# Side-chain swaps in a nanobody against a NifU C-terminal domain protein

The target is the NIF system FeS cluster assembly NifU C-terminal domain-containing protein from Actinomycetes.

Target sequence: MSELVDSATVDAALLQFTEMMATDGYVLSWSLSGEAAVVVRIDATADACADCLVPKPVIEAIMASALESTPYSLDHVVLPAGGH

Starting nanobody, numbered sequentially rather than by an antibody scheme: EVQLVESGGGLVQPGGSLRLSCAASGRTSSIFWVGWFRQAPGKGRELVASILLSNGGTYYPDSVEGRFTISRDNAKRMVYLQMNSLRAEDTAVYYCAATSSDRRPFTIQYWGQGTQVTVSS

Co-folded model of the target and the binder:
């Protein structure tokens, strides 16, 4: 019966990783891809460390686990272009 | 420095069970994620279970969902993988791996040596 995204719940669940990513020069954002499915997007800034991201499956496992306490689930992760 | 040591591998019949252990020692306080990977000969490493230590949230790929369970004992600095209903395709070397917030950037910093699991008919 929820017609609105509870963005505060998703933001709180991902906050630790948003802050950690920012320290490494990455920006984490998210959007809905369905009713309760979340796409997490990671973008690199000019300061990003080229070899600093774990492989995509690990990032997806971390994000899925972070959302487990919420009504939302992970759809997938979008990584920066080039992937380094 | 963190060291991870796996144990509990062995030979088991199809349908059987094994429990793998990952013992962590050293400066473990900033580890926030632990995963189990497996690697069959000629294949890449595949994540099969993980746990996020902040909230206890777990992850399993479809290939093991319902058969494998990851758990932890923070006081003993142990992570476990309970493997049930084992199949021949589960035969692999199993590795424990960890990520730490101390090391910038955000990477997998620590791997164990691996433990062999063989499921033979």
């Amino acid at each position: 019966m929820s017609e609105l995204v509870d963005s505060a719940t998703v933001d709180a669940a991902l906050l630790q990783f948003t802050e950690m990513m920012a320290t490494d020069g990455y920006v984490l954002s998210w959007s809905l891809s369905g009713e309760a499915a979340v796409v997490v997007r990671i973008d690199a800034t000019a300061d990003a460390c080229a070899d600093c991201l774990v492989p995509k499956p690990v990032i997806e496992a971390i994000m899925a686990s972070a959302l487990e306490s919420t009504p939302y689930s992970l759809d997938h992760v979008v990584l920066p272009a080039g992937g380094h | 420095e963190v060291q991870l040591v796996e144990s509990g591998g062995g030979l088991v019949q199809p349908g059987g069970s094994l429990r793998l252990s990952c013992a962590a020692s050293g400066r473990t306080s900033s580890i926030f994620w632990v995963g189990w990977f497996r690697q069959a000969p000629g294949k890449g490493r595949e994540l099969v279970a993980s746990i996020l230590l902040s909230n206890g949230g777990t992850y399993y790929p479809d290939s093991v969902e319902g058969r494998f369970t990851i758990s932890r004992d923070n006081a003993k600095r142990m992570v476990y993988l309970q493997m049930n209903s084992l199949r021949a395709e589960d035969t692999a070397v199993y590795y424990c791996a960890a990520t730490s917030s101390d090391r910038r950037p955000f990477t997998i910093q620590y791997w164990g040596q691996g433990t062999q699991v063989t499921v033979s008919s």

Every structure and outcome here is a computer model's prediction, and none is a laboratory measurement.

Mutant 1. Swapping the binder's isoleucine 108 to glutamate, in CDR3, is expected to enhance affinity. Isoleucine rests against the target's Val54, which glutamate only grazes. The gain may come from rearrangement of the loop: binder Ser101, Thr107 and Gln109 now meet target Met20, Tyr26 and Val54 respectively, while binder Pro105 leaves target Asp24. This mutant becomes the parent, the design on which further swaps are made and against which they are judged.

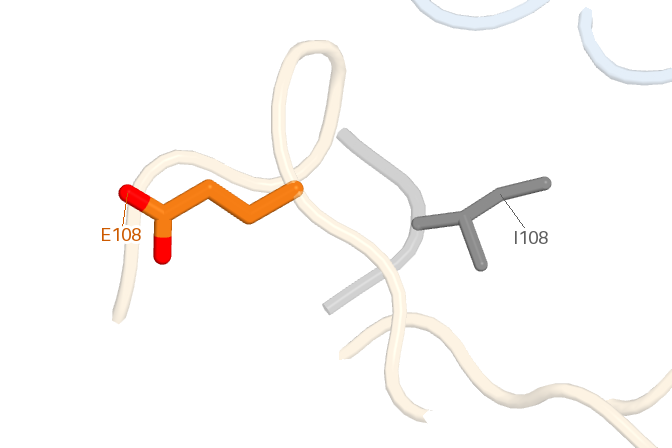
Isoleucine 108 to glutamate, with the old binder laid onto the new pose and no target residue near enough to draw; close-ups show the old side chain in gray, the new in orange and target residues in blue. Only one of the repeated predictions is pictured each time, with dashes for its possible hydrogen bonds; the description keeps to bonds found in a majority of the models.

Mutant 2. With leucine 52 to phenylalanine, in CDR2, computed binding goes down sharply. The ring keeps leucine's contacts with target Phe17, Ser65 and Ala66 and adds Ile62, and binder Leu47 and Tyr59 gain contacts too. However, binder Asn55 loses its hydrogen bond to the backbone of target Ser65. A rigid ring may be too bulky against this helix, and the parent stays.

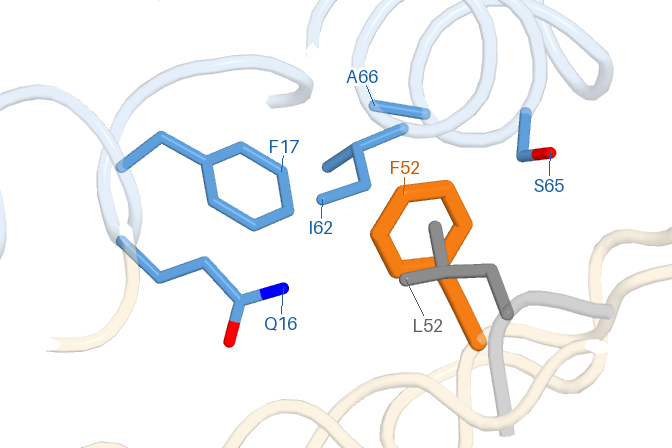
Leucine 52 to phenylalanine, with target Phe17, Ile62, Ser65 and Ala66.

Mutant 3. Serine 101 to glutamine, in CDR3, is predicted to be tolerated. Both side chains lie against target Met20. The longer amide finds no new partner, and a methionine offers little to a polar group, so serine is retained.

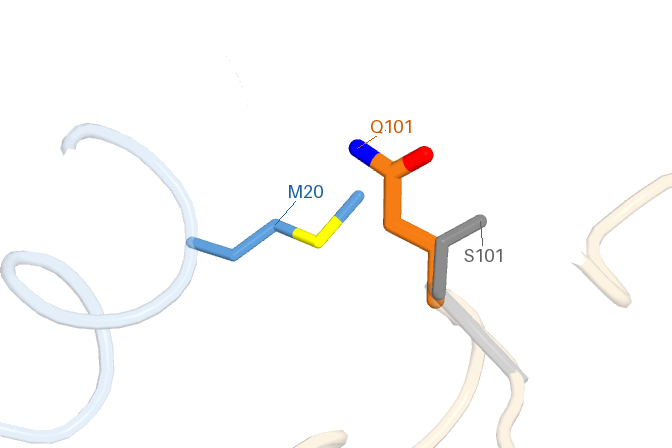
Serine 101 to glutamine, beside target Met20.

Mutant 4. The CDR2 swap of serine 50 to glutamate is predicted to be severely damaging. Serine just brushes target Ala61, whereas with glutamate the model cannot place the binder reliably, so there are no new contacts to interpret. A larger, charged group probably fits poorly so close to the helix. The swap is dropped.

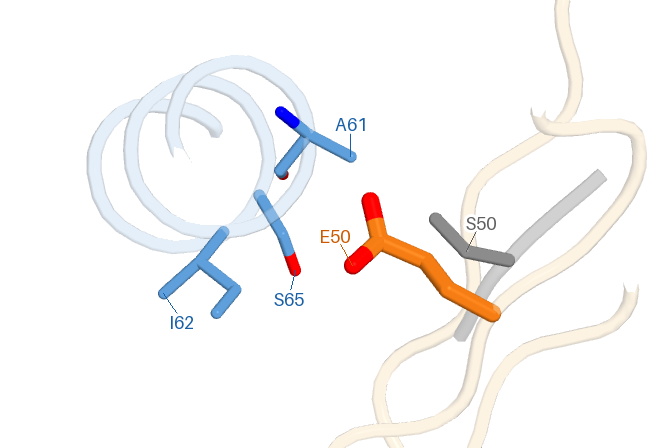
Serine 50 to glutamate, with target Ala61, Ile62 and Ser65.

Mutant 5. Changing leucine 52 to tyrosine gives what is expected to be a much weaker binder. Tyrosine meets the same target residues, Phe17, Ser65 and Ala66, and binder Phe106 gains target Ile62, so the contacts do not explain the loss. As with phenylalanine, the shape of the ring is the likely problem. Leucine stays.

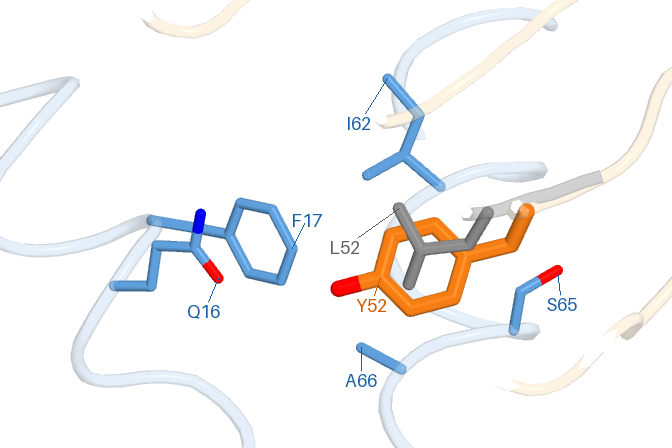
Leucine 52 to tyrosine, with target Phe17, Ser65 and Ala66.

Mutant 6. Phenylalanine 32 to tyrosine, in CDR1, leaves computed binding about level. Either ring covers target Phe17 and Met20, so the hydroxyl seems to be accommodated. In CDR3, binder Pro105 gains contact with target Asp24 and Phe106 forms a backbone hydrogen bond to it, while Ser101 leaves target Met20. With no net benefit, the parent is kept.

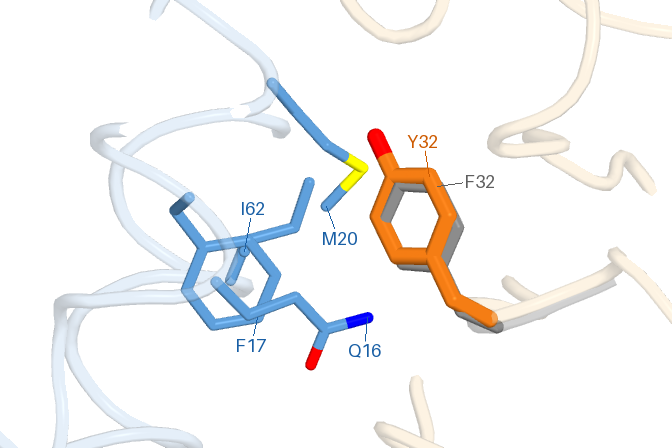
Phenylalanine 32 to tyrosine, with target Phe17 and Met20.

Mutant 7. Replacing another CDR1 residue, tryptophan 33 to leucine, is expected to reduce affinity greatly. The broad indole spans target Val58 and Ile62, neighbors on one face of a helix, but leucine reaches only Ile62. Binder Ser101 also loses target Met20. Being hydrophobic is apparently not enough when the side chain is too small to cover the patch, and tryptophan remains.

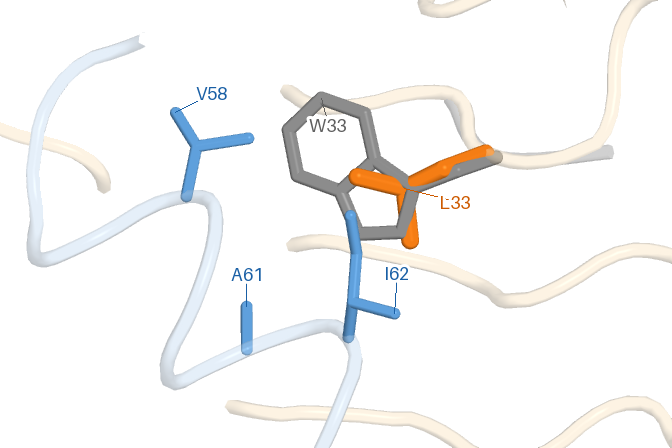
Tryptophan 33 to leucine, with target Val58, Ala61 and Ile62.

Mutant 8. For phenylalanine 106 to tryptophan, in CDR3, predicted affinity is essentially unchanged. Phenylalanine sits among target Phe17, Met20 and Met21, and its backbone hydrogen bonds to that of target Val54. Tryptophan preserves all this and extends to Asp24, Ile62 and Met63, while binder Ser101 loses target Met20. The site seems to have room for a larger ring without rewarding it, so the swap is not adopted.

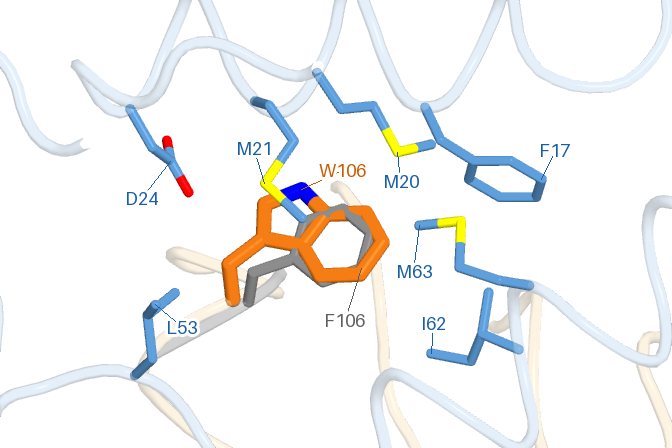
Phenylalanine 106 to tryptophan, with target Phe17, Met20, Met21, Asp24, Ile62 and Met63.

Mutant 9. Glutamine 109 to leucine, in CDR3, is predicted to be advantageous. Both residues contact target Val54, but leucine presents a hydrocarbon surface in place of a polar amide, which plausibly suits valine better. Elsewhere, binder Leu47 picks up target Pro57 and Ser101 loses target Met20. This mutant, carrying Glu108 and Leu109, is the new parent.

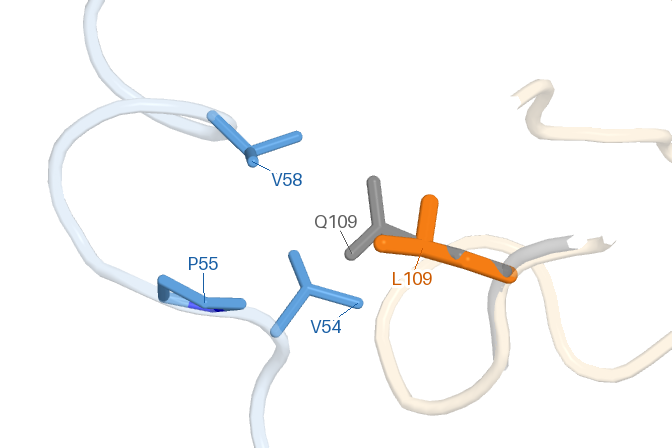
Glutamine 109 to leucine, with target Val54, Pro55 and Val58.

Mutant 10. Swapping arginine 104 to methionine, in CDR3, makes little difference to computed binding. Arginine could in principle pair with target Asp24, but it only skims that residue, as does methionine. Removing the charge therefore seems to cost nothing, and the parent is unchanged.

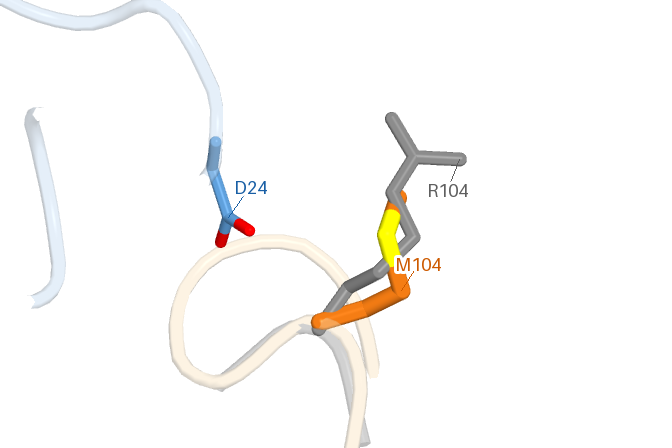
Arginine 104 to methionine, near target Asp24.

Mutant 11. Next along the loop, proline 105 to isoleucine is expected to reduce affinity. Isoleucine keeps the contact with target Met20 and adds a backbone hydrogen bond to target Asp24. Binder Arg104 also settles against Asp24, while Leu47 leaves target Pro57. Proline restricts the backbone, and that help in shaping CDR3 may be worth more than the new bond. Proline is retained.

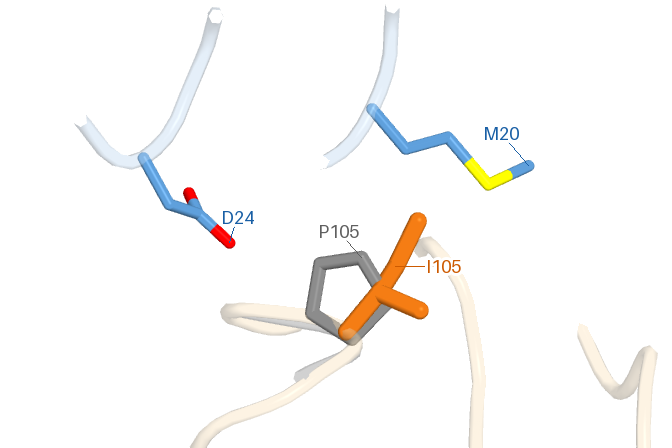
Proline 105 to isoleucine, with target Met20 and Asp24.

Mutant 12. Phenylalanine 32 to leucine is predicted to be tolerated. The smaller side chain holds target Met20 but gives up Phe17, and binder Thr107 gains target Leu53. An aromatic ring appears to be optional at this CDR1 position, although the swap brings no advantage and is set aside.

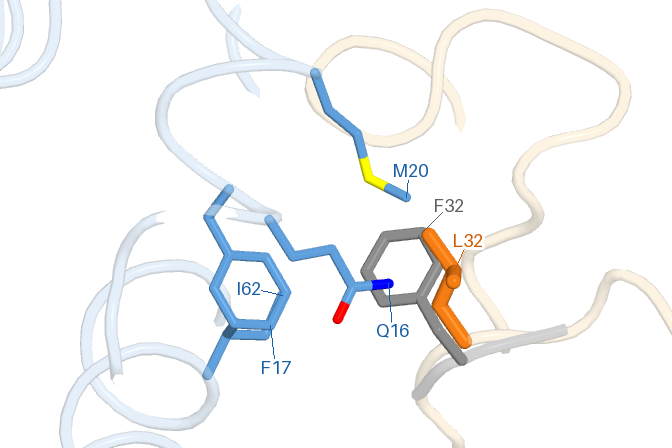
Phenylalanine 32 to leucine, with target Phe17 and Met20.

Mutant 13. Computed binding goes down with phenylalanine 106 to isoleucine. The backbone bond to target Val54 and the contact with Met21 survive, but the side chain trades Phe17 and Met20 for Leu53. Binder Arg104 and Thr107 gain contacts, and Leu47 loses target Pro57. A short, branched side chain probably cannot fill the space that either aromatic ring occupies, so phenylalanine stays.

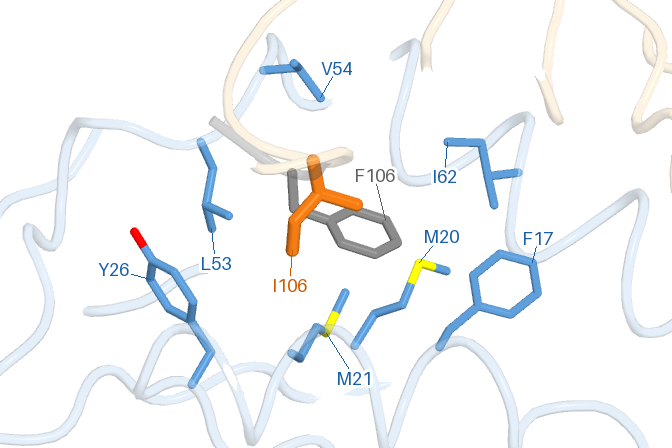
Phenylalanine 106 to isoleucine, with target Phe17, Met20, Met21, Leu53 and Val54.

Mutant 14. At the same position, phenylalanine 106 to lysine is expected to give a weaker binder. Lysine forms a salt bridge with target Asp24 and touches Cys52, but abandons Phe17, Met20, Met21 and the backbone bond to Val54. Binder Phe37, Leu47 and Thr107 also lose target Val58, Pro57 and Tyr26 respectively. The charge pair seems a poor exchange for a hydrophobic anchor, and the parent stands.

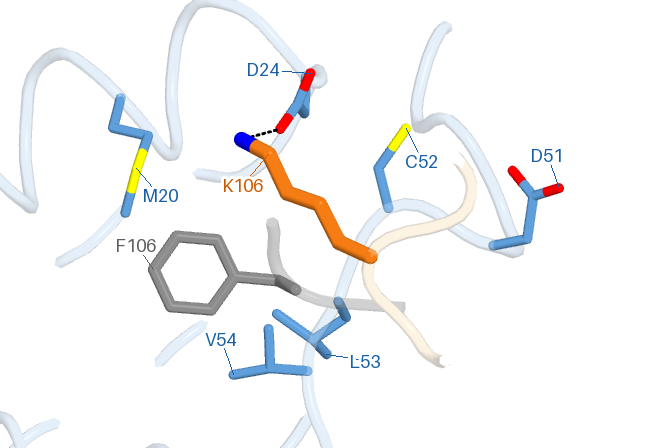
Phenylalanine 106 to lysine, with the old binder laid onto the new pose, near target Met20, Asp24, Cys52 and Val54.

Mutant 15. The binder's serine 54 to valine, in CDR2, is predicted to be neutral. Serine makes only glancing contact with target Gln16, and valine is similarly marginal against Gln16 and Phe17. The position probably lies too far out for added hydrophobic surface to matter. Serine is kept.

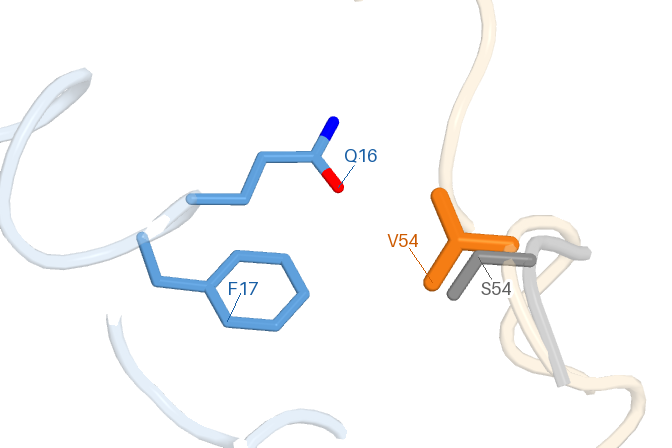
Serine 54 to valine, with target Gln16 and Phe17.

Mutant 16. Leucine 52 to phenylalanine, now on the parent with Leu109, is again predicted to be severely damaging. The ring touches target Phe17 and Ser65 but loses Ala66, while binder Phe106 gains target Met63. Binder Asn55 keeps its hydrogen bond this time, so poor fit of the ring is a more plausible common cause than loss of that bond. The swap is discarded.

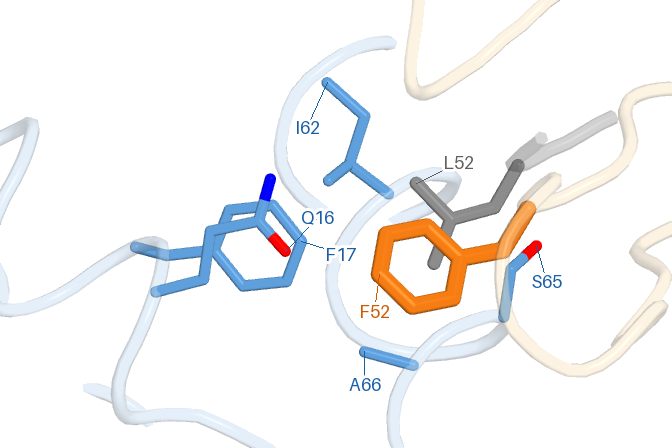
Leucine 52 to phenylalanine in the Leu109 background, with target Phe17, Ser65 and Ala66.

Mutant 17. Repeating phenylalanine 32 to tyrosine on this parent leaves expected affinity much the same. Tyrosine adds target Ile62 to Phe17 and Met20, and binder Pro105 and Phe106 gain target Asp24 and Met63 respectively. Extra contacts alone evidently need not improve the prediction, and the parent carries on.

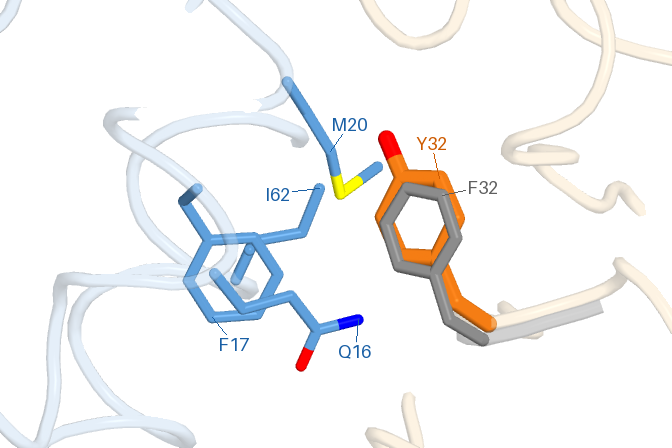
Phenylalanine 32 to tyrosine in the Leu109 background, with target Phe17, Met20 and Ile62.

Mutant 18. With serine 50 to aspartate, computed binding goes down steeply. Aspartate presses closer to target Ala61 and hydrogen bonds to Ser65, but binder Asn55 and Gly57 lose their own bonds to Ser65, and Leu47 leaves target Pro57. Taken with glutamate, this suggests that a carboxylate is poorly accommodated between CDR2 and the helix. Serine remains.

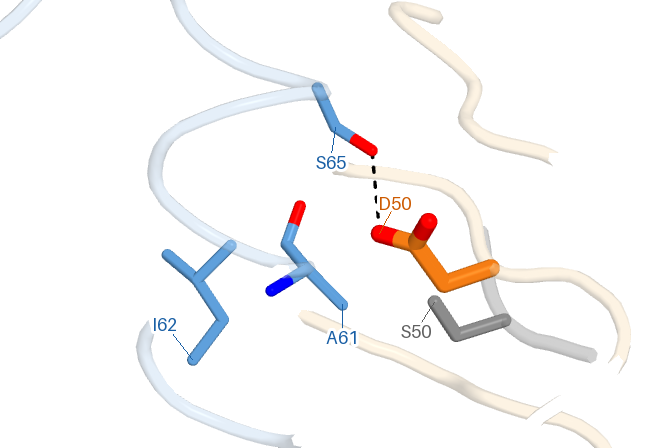
Serine 50 to aspartate, with target Ala61, Ile62 and Ser65.

Mutant 19. Threonine 99 to leucine, at the base of CDR3, is expected to make a stronger binder. Threonine has no consistent target contact, whereas leucine comes lightly against target Val54, Val58 and Ile62. Binder Leu47 loses target Pro57, and Gly57 loses its backbone bond to target Ser65. Leucine may fill a gap beside this hydrophobic patch, though such faint contacts only partly explain the gain. The swap is kept.

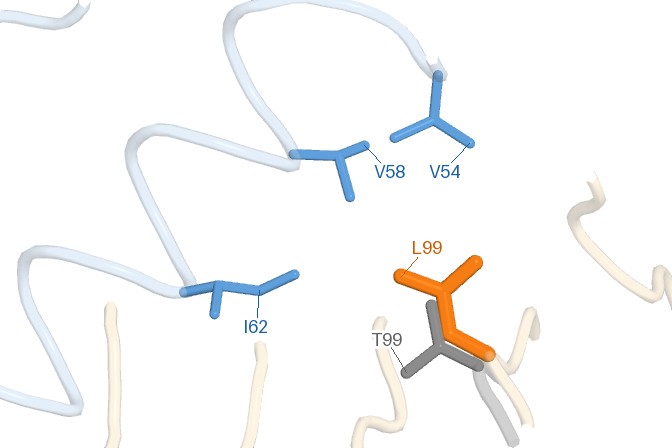
Threonine 99 to leucine, with target Val54, Val58 and Ile62.

The best design overall carries Leu99, Glu108 and Leu109. It is expected to be a much stronger binder than the starting nanobody, and its interface is modelled with confidence.

Final sequence: EVQLVESGGGLVQPGGSLRLSCAASGRTSSIFWVGWFRQAPGKGRELVASILLSNGGTYYPDSVEGRFTISRDNAKRMVYLQMNSLRAEDTAVYYCAALSSDRRPFTELYWGQGTQVTVSS

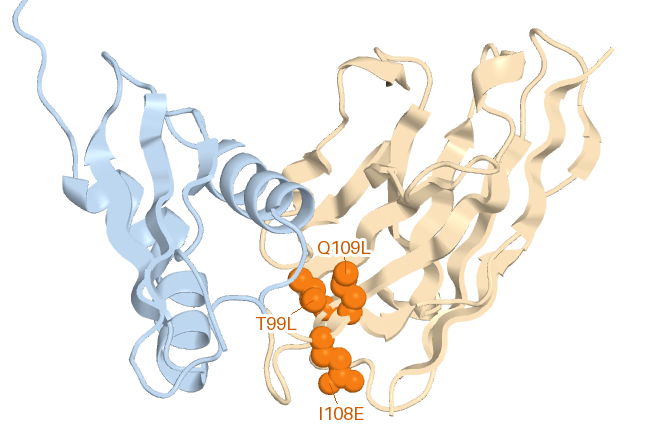
The final complex, with the target in pale blue, the binder in pale orange and the side chains that differ from the start as orange spheres.

Against this target, the predictions favor well-fitted hydrophobic cover. Binder position 106 does best with an aromatic ring among target Phe17, Met20, Met21 and Ile62, with its backbone bonded to target Val54. Binder Trp33 supplies a broad surface over target Val58 and Ile62, supported by framework Phe37 on Val58. Leucine is favored at binder position 52, against target Phe17, Ser65 and Ala66, and at 99 and 109, near target Val54. In CDR2, Asn55 and Thr58 hydrogen bond to target Ser65, Thr58 also bonds to Glu68, and small, neutral Ser50 is preferred. In CDR3, Pro105 and Glu108 are favored, probably for their effect on the loop. Binder positions 32, 54, 101 and 104 accept the swaps tried without gain.

The predictions argue against aromatic rings at binder position 52, acidic residues at 50, a smaller side chain at 33, isoleucine at 105, and giving up the ring at 106, even for a salt bridge.